Student: The target is the bacterial transcription elongation factor GreA: MASTHELSQAAHDRLSTELNDLTSRGRLEIAEKIEAARELGDLKENGDYHAAKDEQGKMEARIGQIAGILEDAVVVGSDGPSDVVRTGVSVSLRYEDDDEVDRYLYGSIEEQGGDLDVVSPTSPLGETLAGKRVGDTVSFTAPNGNEINVKIVAIDG

The starting design is a 94-residue minibinder: SIKRYRRILIRLIIFYDNFENTDPERLESILRRLYRDYNQFRRYVEEENEEDDDDDDDDDDDEEDEEERLLRQFQELMEIIDRRIRELERRQAQ

This is the structural model for those sequences.
């Protein structure tokens, strides 16, 4: 079943550029590293060969990941005002009785690296935030089993 | 203050949800930073307990329980992240 990946134009361009680089320059470079390591002798005991094969595996996994994302990607623009949490907005959250607020981008993890940390719609927190409004309190379970409450203080598009 | 460490904990939980897109080298760097923050928080808590031990001990148990609970959550998350890093490294080596 295909899933739609909603991305900013910037994230889509970045992924496209990365895919092009990995499938061209990257593959050639790693093939050269593997060949050079083979010329050094016994492959089972060759640290350079094992490192190069490991790098190849990581690169090919990333290539597959990006290709899959881009195949189903939908570019979304900056949203205007929104009264609910949806992909492309930023959300301001307050942890329980704390008086400080943390702000996050609600969207694909491929948006990570910008000004805001990302909350993915598929994460435990992100699933509870979908469609919620300012003033709502959501509860989610941390990886260690603890239940955490946060309040939505603002939504900005 | 304890609120700062609570926010750090929430950010760690959000980071854990993004775990699958982060390579092991970056995860190890983040884990080292997490150990540093944990040690700073533990020292902060120990300093407060030393000051409270000198006073008549009518501190609100809820405050001490919350700080100890947060330290435990830090430790648990550090262990979960470390275990996940090792798991990812094994899968990549195969």
């Amino acid at each position: 079943m295909a899933s739609t990946h909603e991305l900013s134009q910037a994230a889509h361009d970045r992924l496209s550029t990365e895919l092009n680089d990995l499938t061209s320059r990257g593959r050639l470079e790693i093939a050269e590293k593997i060949e050079a390591a083979r010329e050094l002798g016994d492959l089972k005991e060759n640290g350079d060969y094992h490192a190069a094969k490991d790098e190849q595996g990581k690169m090919e996994a990333r290539i597959g990941q990006i290709a899959g994302i881009l195949e189903d990607a939908v570019v979304v623009g900056s949203d205007g005002p929104s009264d609910v949490v949806r992909t492309g907005v930023s959300v301001s959250l307050r942890y329980e009785d704390d008086d400080e607020v943390d702000r996050y981008l609600y969207g694909s993890i491929e948006e990570q690296g910008g000004d805001l940390d990302v909350v993915s719609p598929t994460s435990p927190l992100g699933e509870t935030l979908a469609g919620k409004r300012v003033g709502d309190t959501v509860s989610f379970t941390a990886p260690n089993g603890n239940e955490i409450n946060v309040k939505i203080v603002a939504i900005d598009g | 203050s304890i609120k700062r460490y609570r926010r750090i904990l929430i950010r760690l939980i959000i980071f854990y949800d993004n775990f699958e897109n982060t390579d092991p080298e970056r995860l190890e760097s983040i884990l080292r930073r997490l150990y540093r923050d944990y040690n700073q928080f533990r020292r902060y808590v120990e300093e407060e307990n030393e000051e409270d031990d000198d006073d008549d001990d009518d501190d609100d148990d809820d405050e001490e329980d919350e700080e100890e609970r947060l330290l435990r959550q830090f430790q648990e998350l550090m262990e979960i992240i470390d275990r996940r890093i090792r798991e990812l490294e094994r899968r990549q080596a195969q």

Where do they meet?

Tutor: The structures and outcomes here all come from computer predictions of the interface, not from measurement. The binder's first helix lays Ile10, Ile13 and Ile14 on a mostly nonpolar target surface that includes Tyr95, Tyr104, Leu125, Ala142 and Ile148. Its arginines face the target's Asp97, Asp98, Glu100 and Asp102, while its third helix meets the target loop carrying Pro143 and Asn144. Each candidate is compared with the baseline, the best design so far.

Student: The binder's Gln73, in the third helix, only grazes the target's Asn144 and Asn146. What would you expect Gln73Asp to do to binding?

Tutor: Probably strengthen it greatly, so this becomes the baseline. Asp73 hydrogen-bonds to both asparagines, whose amides likely suit a short, charged acceptor. In the first helix, binder Asn18 gains a hydrogen bond to the target's Ser120 backbone, and binder Phe19 settles against the target's Ile109.

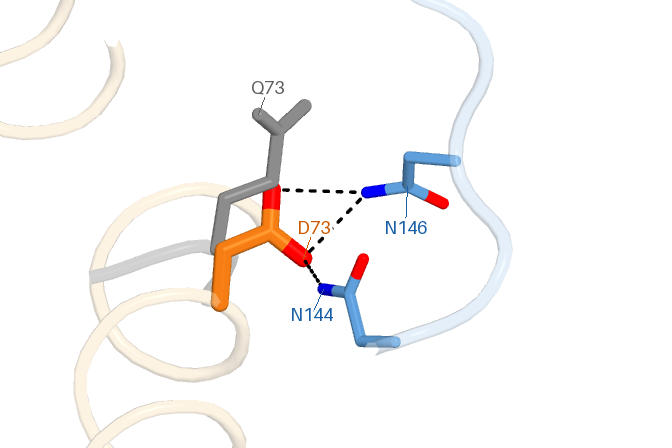
Gln73Asp beside Asn144 and Asn146, with the old side chain gray, the new one orange and target residues blue. Dashes in these pictures mark polar contacts in a single prediction; only those that persist from model to model count as bonds in the text.

Student: With Asp73 bonded to those asparagines, would Asp73Asn be expected to raise or lower predicted binding?

Tutor: Lower it sharply, most likely. Asn73 still bonds to both, but the new Asn18 and Phe19 contacts disappear. A neutral amide may make weaker hydrogen bonds here than a carboxylate does.

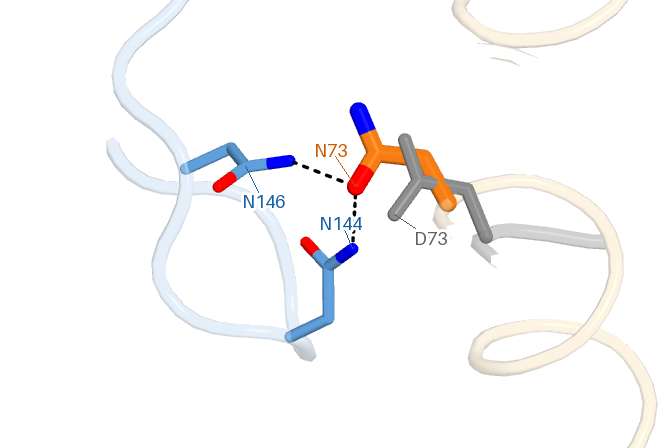
Asp73Asn beside the target's Asn144 and Asn146.

Student: The binder's Phe19, in the first helix, rests on the target's Ile109. What would you anticipate from Phe19Val?

Tutor: A steep decline in predicted binding. Val19 has no lasting target contact, and Asn18 loses its bond to Ser120. Valine is probably too short to reach Ile109.

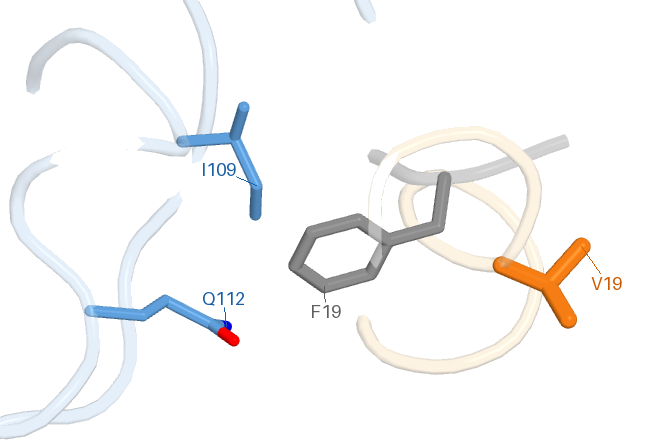
Phe19Val with the target's Ile109 and Gln112.

Student: Is Phe19Leu, replacing that same ring on Ile109, predicted to let the binder engage more strongly?

Tutor: No, less strongly in the prediction, though the drop is smaller than with valine. Leu19 also fails to hold the target, and the Ser120 bond goes again. Being hydrophobic seems insufficient without the ring's reach and flat face.

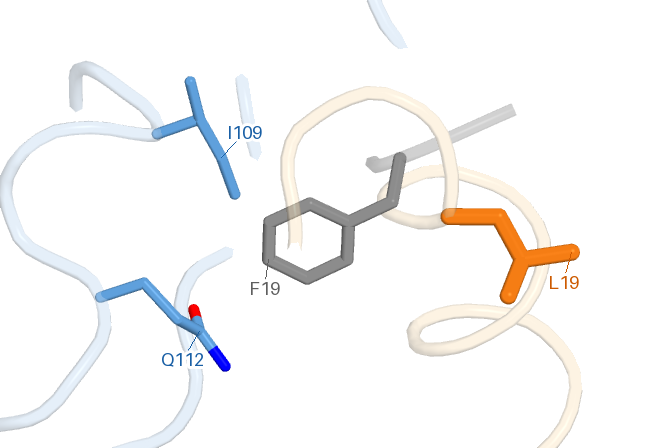
Phe19Leu with the target's Ile109 and Gln112.

Student: Is Phe19Tyr, at that Ile109 contact, worth synthesizing for tighter predicted binding?

Tutor: Yes, likely worth it. Predicted binding improves, and Tyr19 joins Asp73 in the baseline. The ring still lies on Ile109 and no new contact explains the gain, though a hydroxyl may suit a partly exposed position.

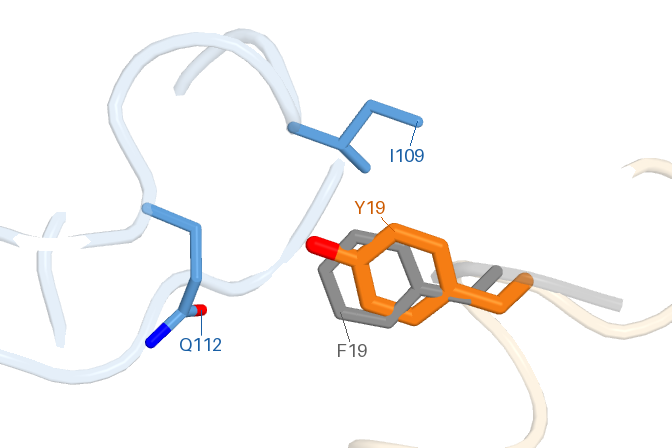
Phe19Tyr with the target's Ile109 and Gln112.

Student: The binder's Lys3, near the start of the first helix, brushes the target's Asp97 and Asp98. What should Lys3Pro do?

Tutor: Probably weaken binding a great deal. The binder has no reliable predicted placement, so its contacts cannot be read. Losing a positive charge near those aspartates may matter, and proline could also disturb the helix.

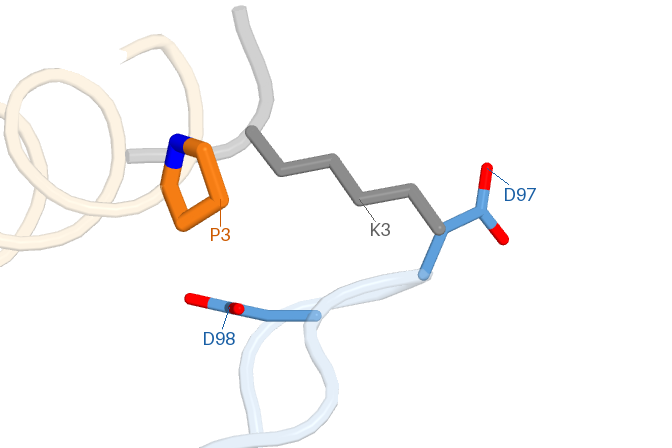
Lys3Pro near the target's Asp97 and Asp98.

Student: The binder's Glu63, in the third helix, makes no regular contact with the target. Would Glu63Leu move predicted binding up or down?

Tutor: Down, most likely, so Glu63 stays. Leu63 does not engage the target either, which leaves the decline unexplained by contacts.

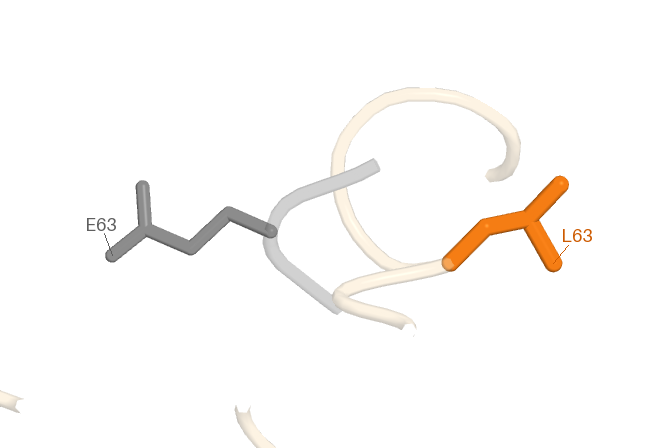
Glu63Leu, with the old binder laid onto the new pose and no target residue close enough to draw.

Student: The binder's Arg7, in the first helix, lies against the target's Tyr95, Asp98, Glu100 and Asp102, forming salt bridges with Asp98 and Glu100. What outcome do you anticipate for Arg7Glu?

Tutor: A large predicted decline, with no trustworthy arrangement of the complex. A carboxylate facing that acidic cluster would presumably be repelled where arginine is attracted.

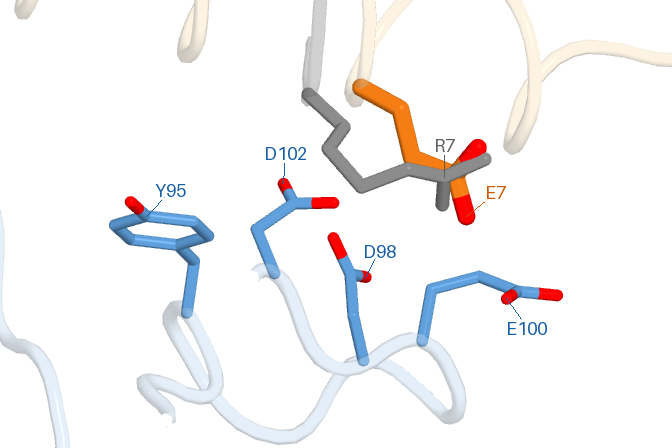
Arg7Glu with the target's Tyr95, Asp98, Glu100 and Asp102.

Student: Back at Lys3, with its light touch on Asp97 and Asp98, is Lys3Phe expected to make the binder hold more strongly?

Tutor: No, much less strongly, by prediction. Phe3 only skims Asp98, and binder Ile14 slips off the target's Tyr95. Both swaps here remove the positive charge, suggesting that it helps even without close contact.

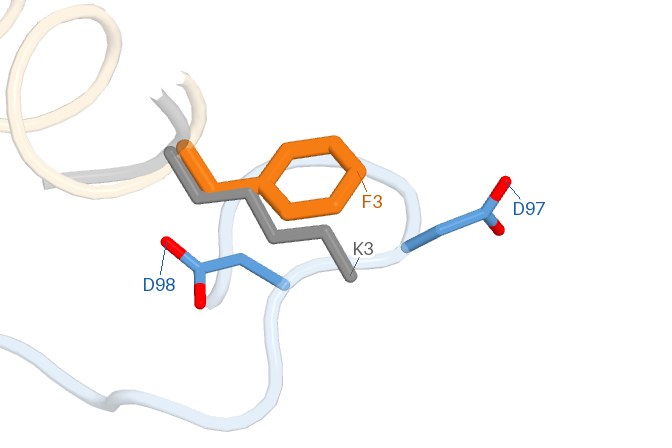
Lys3Phe near the target's Asp97 and Asp98.

Student: The baseline's Tyr19 sits on the target's Ile109. Is Tyr19Trp worth making?

Tutor: No, it is predicted to bind far worse. Trp19 still meets Ile109, so the contacts offer no clear cause. The larger double ring may fit awkwardly, and it lacks tyrosine's hydroxyl.

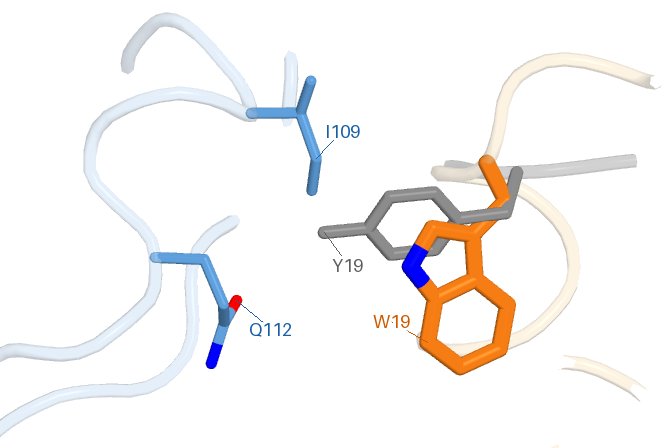
Tyr19Trp with the target's Ile109 and Gln112.

Student: The binder's Asp17, in the first helix, leans on the target's Pro124. What would you expect Asp17Leu to do to binding, if anything?

Tutor: Probably nothing, so Asp17 stays. Leu17 keeps Pro124 and reaches the target's Phe140, while binder Asp73 loses its bond to Asn146. The gains and losses may cancel.

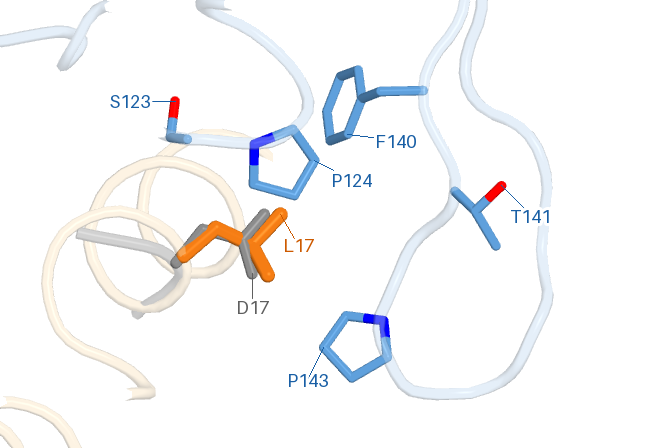
Asp17Leu with the target's Ser123, Pro124, Phe140, Thr141 and Pro143.

Student: The binder's Ile80, in the third helix, covers the target's Pro143 and Asn144. Would Ile80Ala raise or lower predicted binding?

Tutor: Neither; it is expected to leave binding about the same, and the baseline stands. Ala80 touches only Pro143, and Asp73 loses its bond to Asn144, but binder Glu76 presses against Asn144 and binder Ile13 against Phe140. Other residues seem able to make up for the missing bulk.

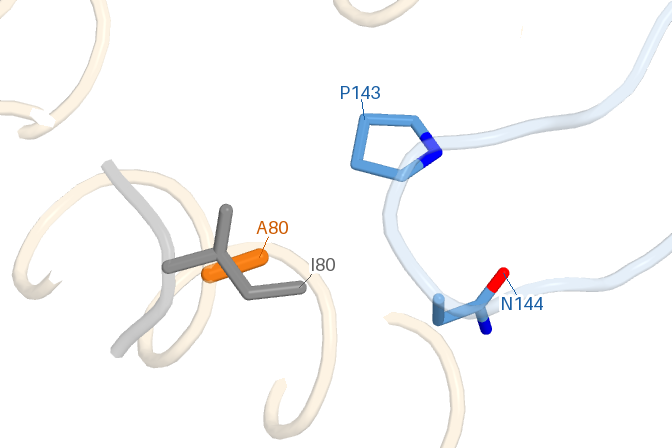
Ile80Ala beside the target's Pro143 and Asn144.

Student: If Asp17, still against Pro124, takes the swap Asp17Met, what would you anticipate?

Tutor: Essentially no predicted change, and the swap is not kept. Met17 spans the target's Pro124, Phe140 and Pro143, while binder Ile13 loses Pro143. As with leucine, extra nonpolar contact here seems to be offset elsewhere.

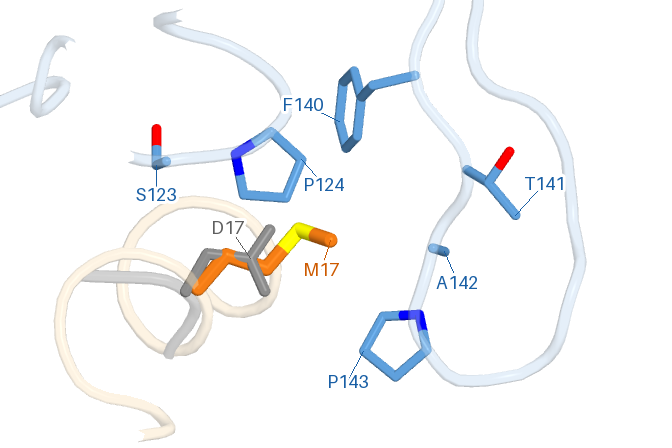
Asp17Met with the target's Ser123, Pro124, Phe140, Thr141, Ala142 and Pro143.

Student: Arg7 lies on Tyr95 and bridges to Asp98 and Glu100. Is Arg7Lys predicted to let the binder engage more strongly?

Tutor: No, far less strongly in the model, and no dependable binding position emerges. Since lysine keeps the charge, the site probably also needs arginine's broad, flat guanidinium group, which can bond to several carboxylates at once.

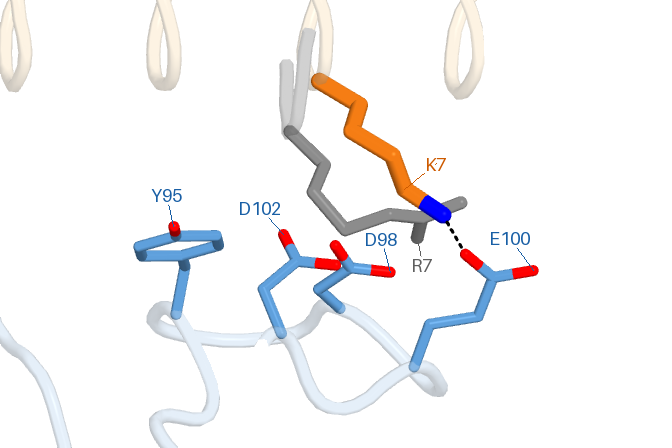
Arg7Lys with the target's Tyr95, Asp98, Glu100 and Asp102.

Student: The binder's Arg11, a helical turn further on, forms a salt bridge with the target's Asp102. Is Arg11Gln worth synthesizing?

Tutor: No, it is expected to bind much worse. Gln11 hardly reaches the target's Asp102 and Tyr104. Binder Arg7 picks up a salt bridge to Asp102, but that apparently cannot replace a second positive side chain on this acidic patch.

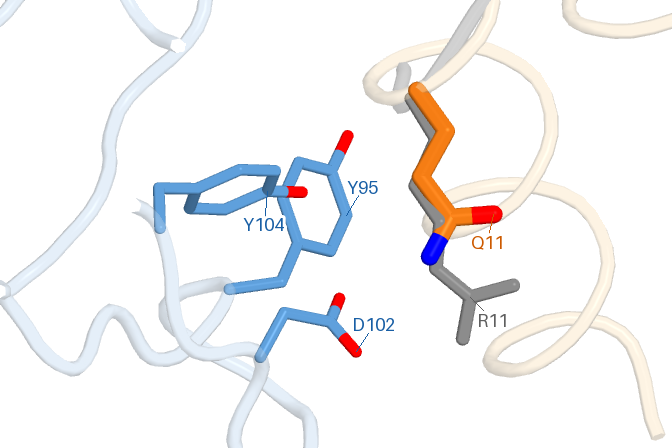
Arg11Gln with the target's Tyr95, Asp102 and Tyr104.

Student: Asp73 still bonds to the target's Asn144 and Asn146. What would you expect from Asp73Asn now that the baseline has Tyr19?

Tutor: Much weaker predicted binding again. Asn73 keeps both hydrogen bonds, while binder Arg7 leaves the target's Tyr95 and binder Glu25 loses its salt bridge to the target's Lys58. The same result in both backgrounds suggests that the carboxylate itself matters.

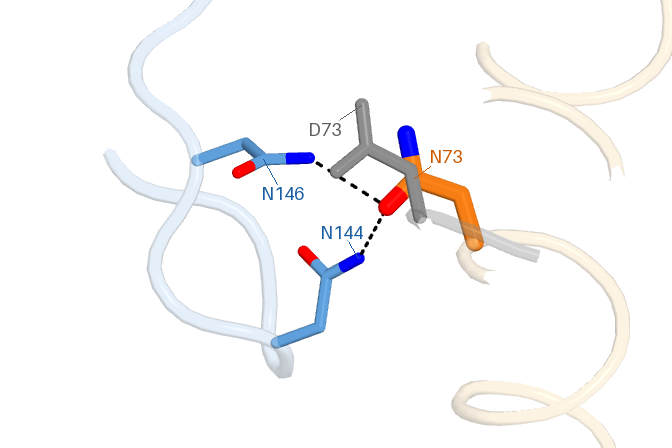
Asp73Asn in the Tyr19 background, beside the target's Asn144 and Asn146.

Student: Which design comes out best overall?

Tutor: Phe19Tyr+Gln73Asp, which has a confidently modelled interface and is predicted to bind far better than the start: SIKRYRRILIRLIIFYDNYENTDPERLESILRRLYRDYNQFRRYVEEENEEDDDDDDDDDDDEEDEEERLLRDFQELMEIIDRRIRELERRQAQ

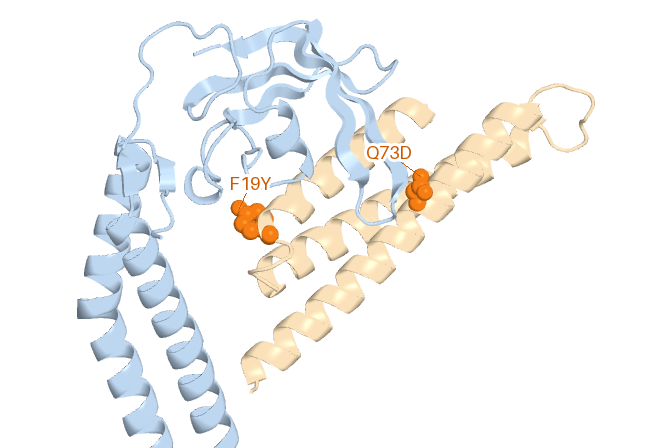
The whole final complex, with the target pale blue, the binder pale orange and the side chains that differ from the start as orange spheres.

Student: So what does this target want from a binder?

Tutor: The predictions favor positive side chains facing its acidic patch: arginine specifically at binder position 7, arginine at 11 for Asp102, and lysine at 3. They favor aspartate at 73 for the target's Asn144 and Asn146, and a single aromatic ring at 19 for its Ile109, with tyrosine ahead of phenylalanine.

Between these, the binder's Ile10, Ile13 and Ile14 supply nonpolar packing, Tyr16 and Leu77 rest on the target's Pro143, and Asn18 bonds to the target's backbone, although none of them is tested by a swap. Positions 17 and 80 tolerate the swaps tried, without predicted gain.

The predictions argue against removing or reversing those positive charges, lysine at 7, an amide at 73, and valine, leucine or tryptophan at 19. They also disfavor leucine at 63, even though it lies away from the interface.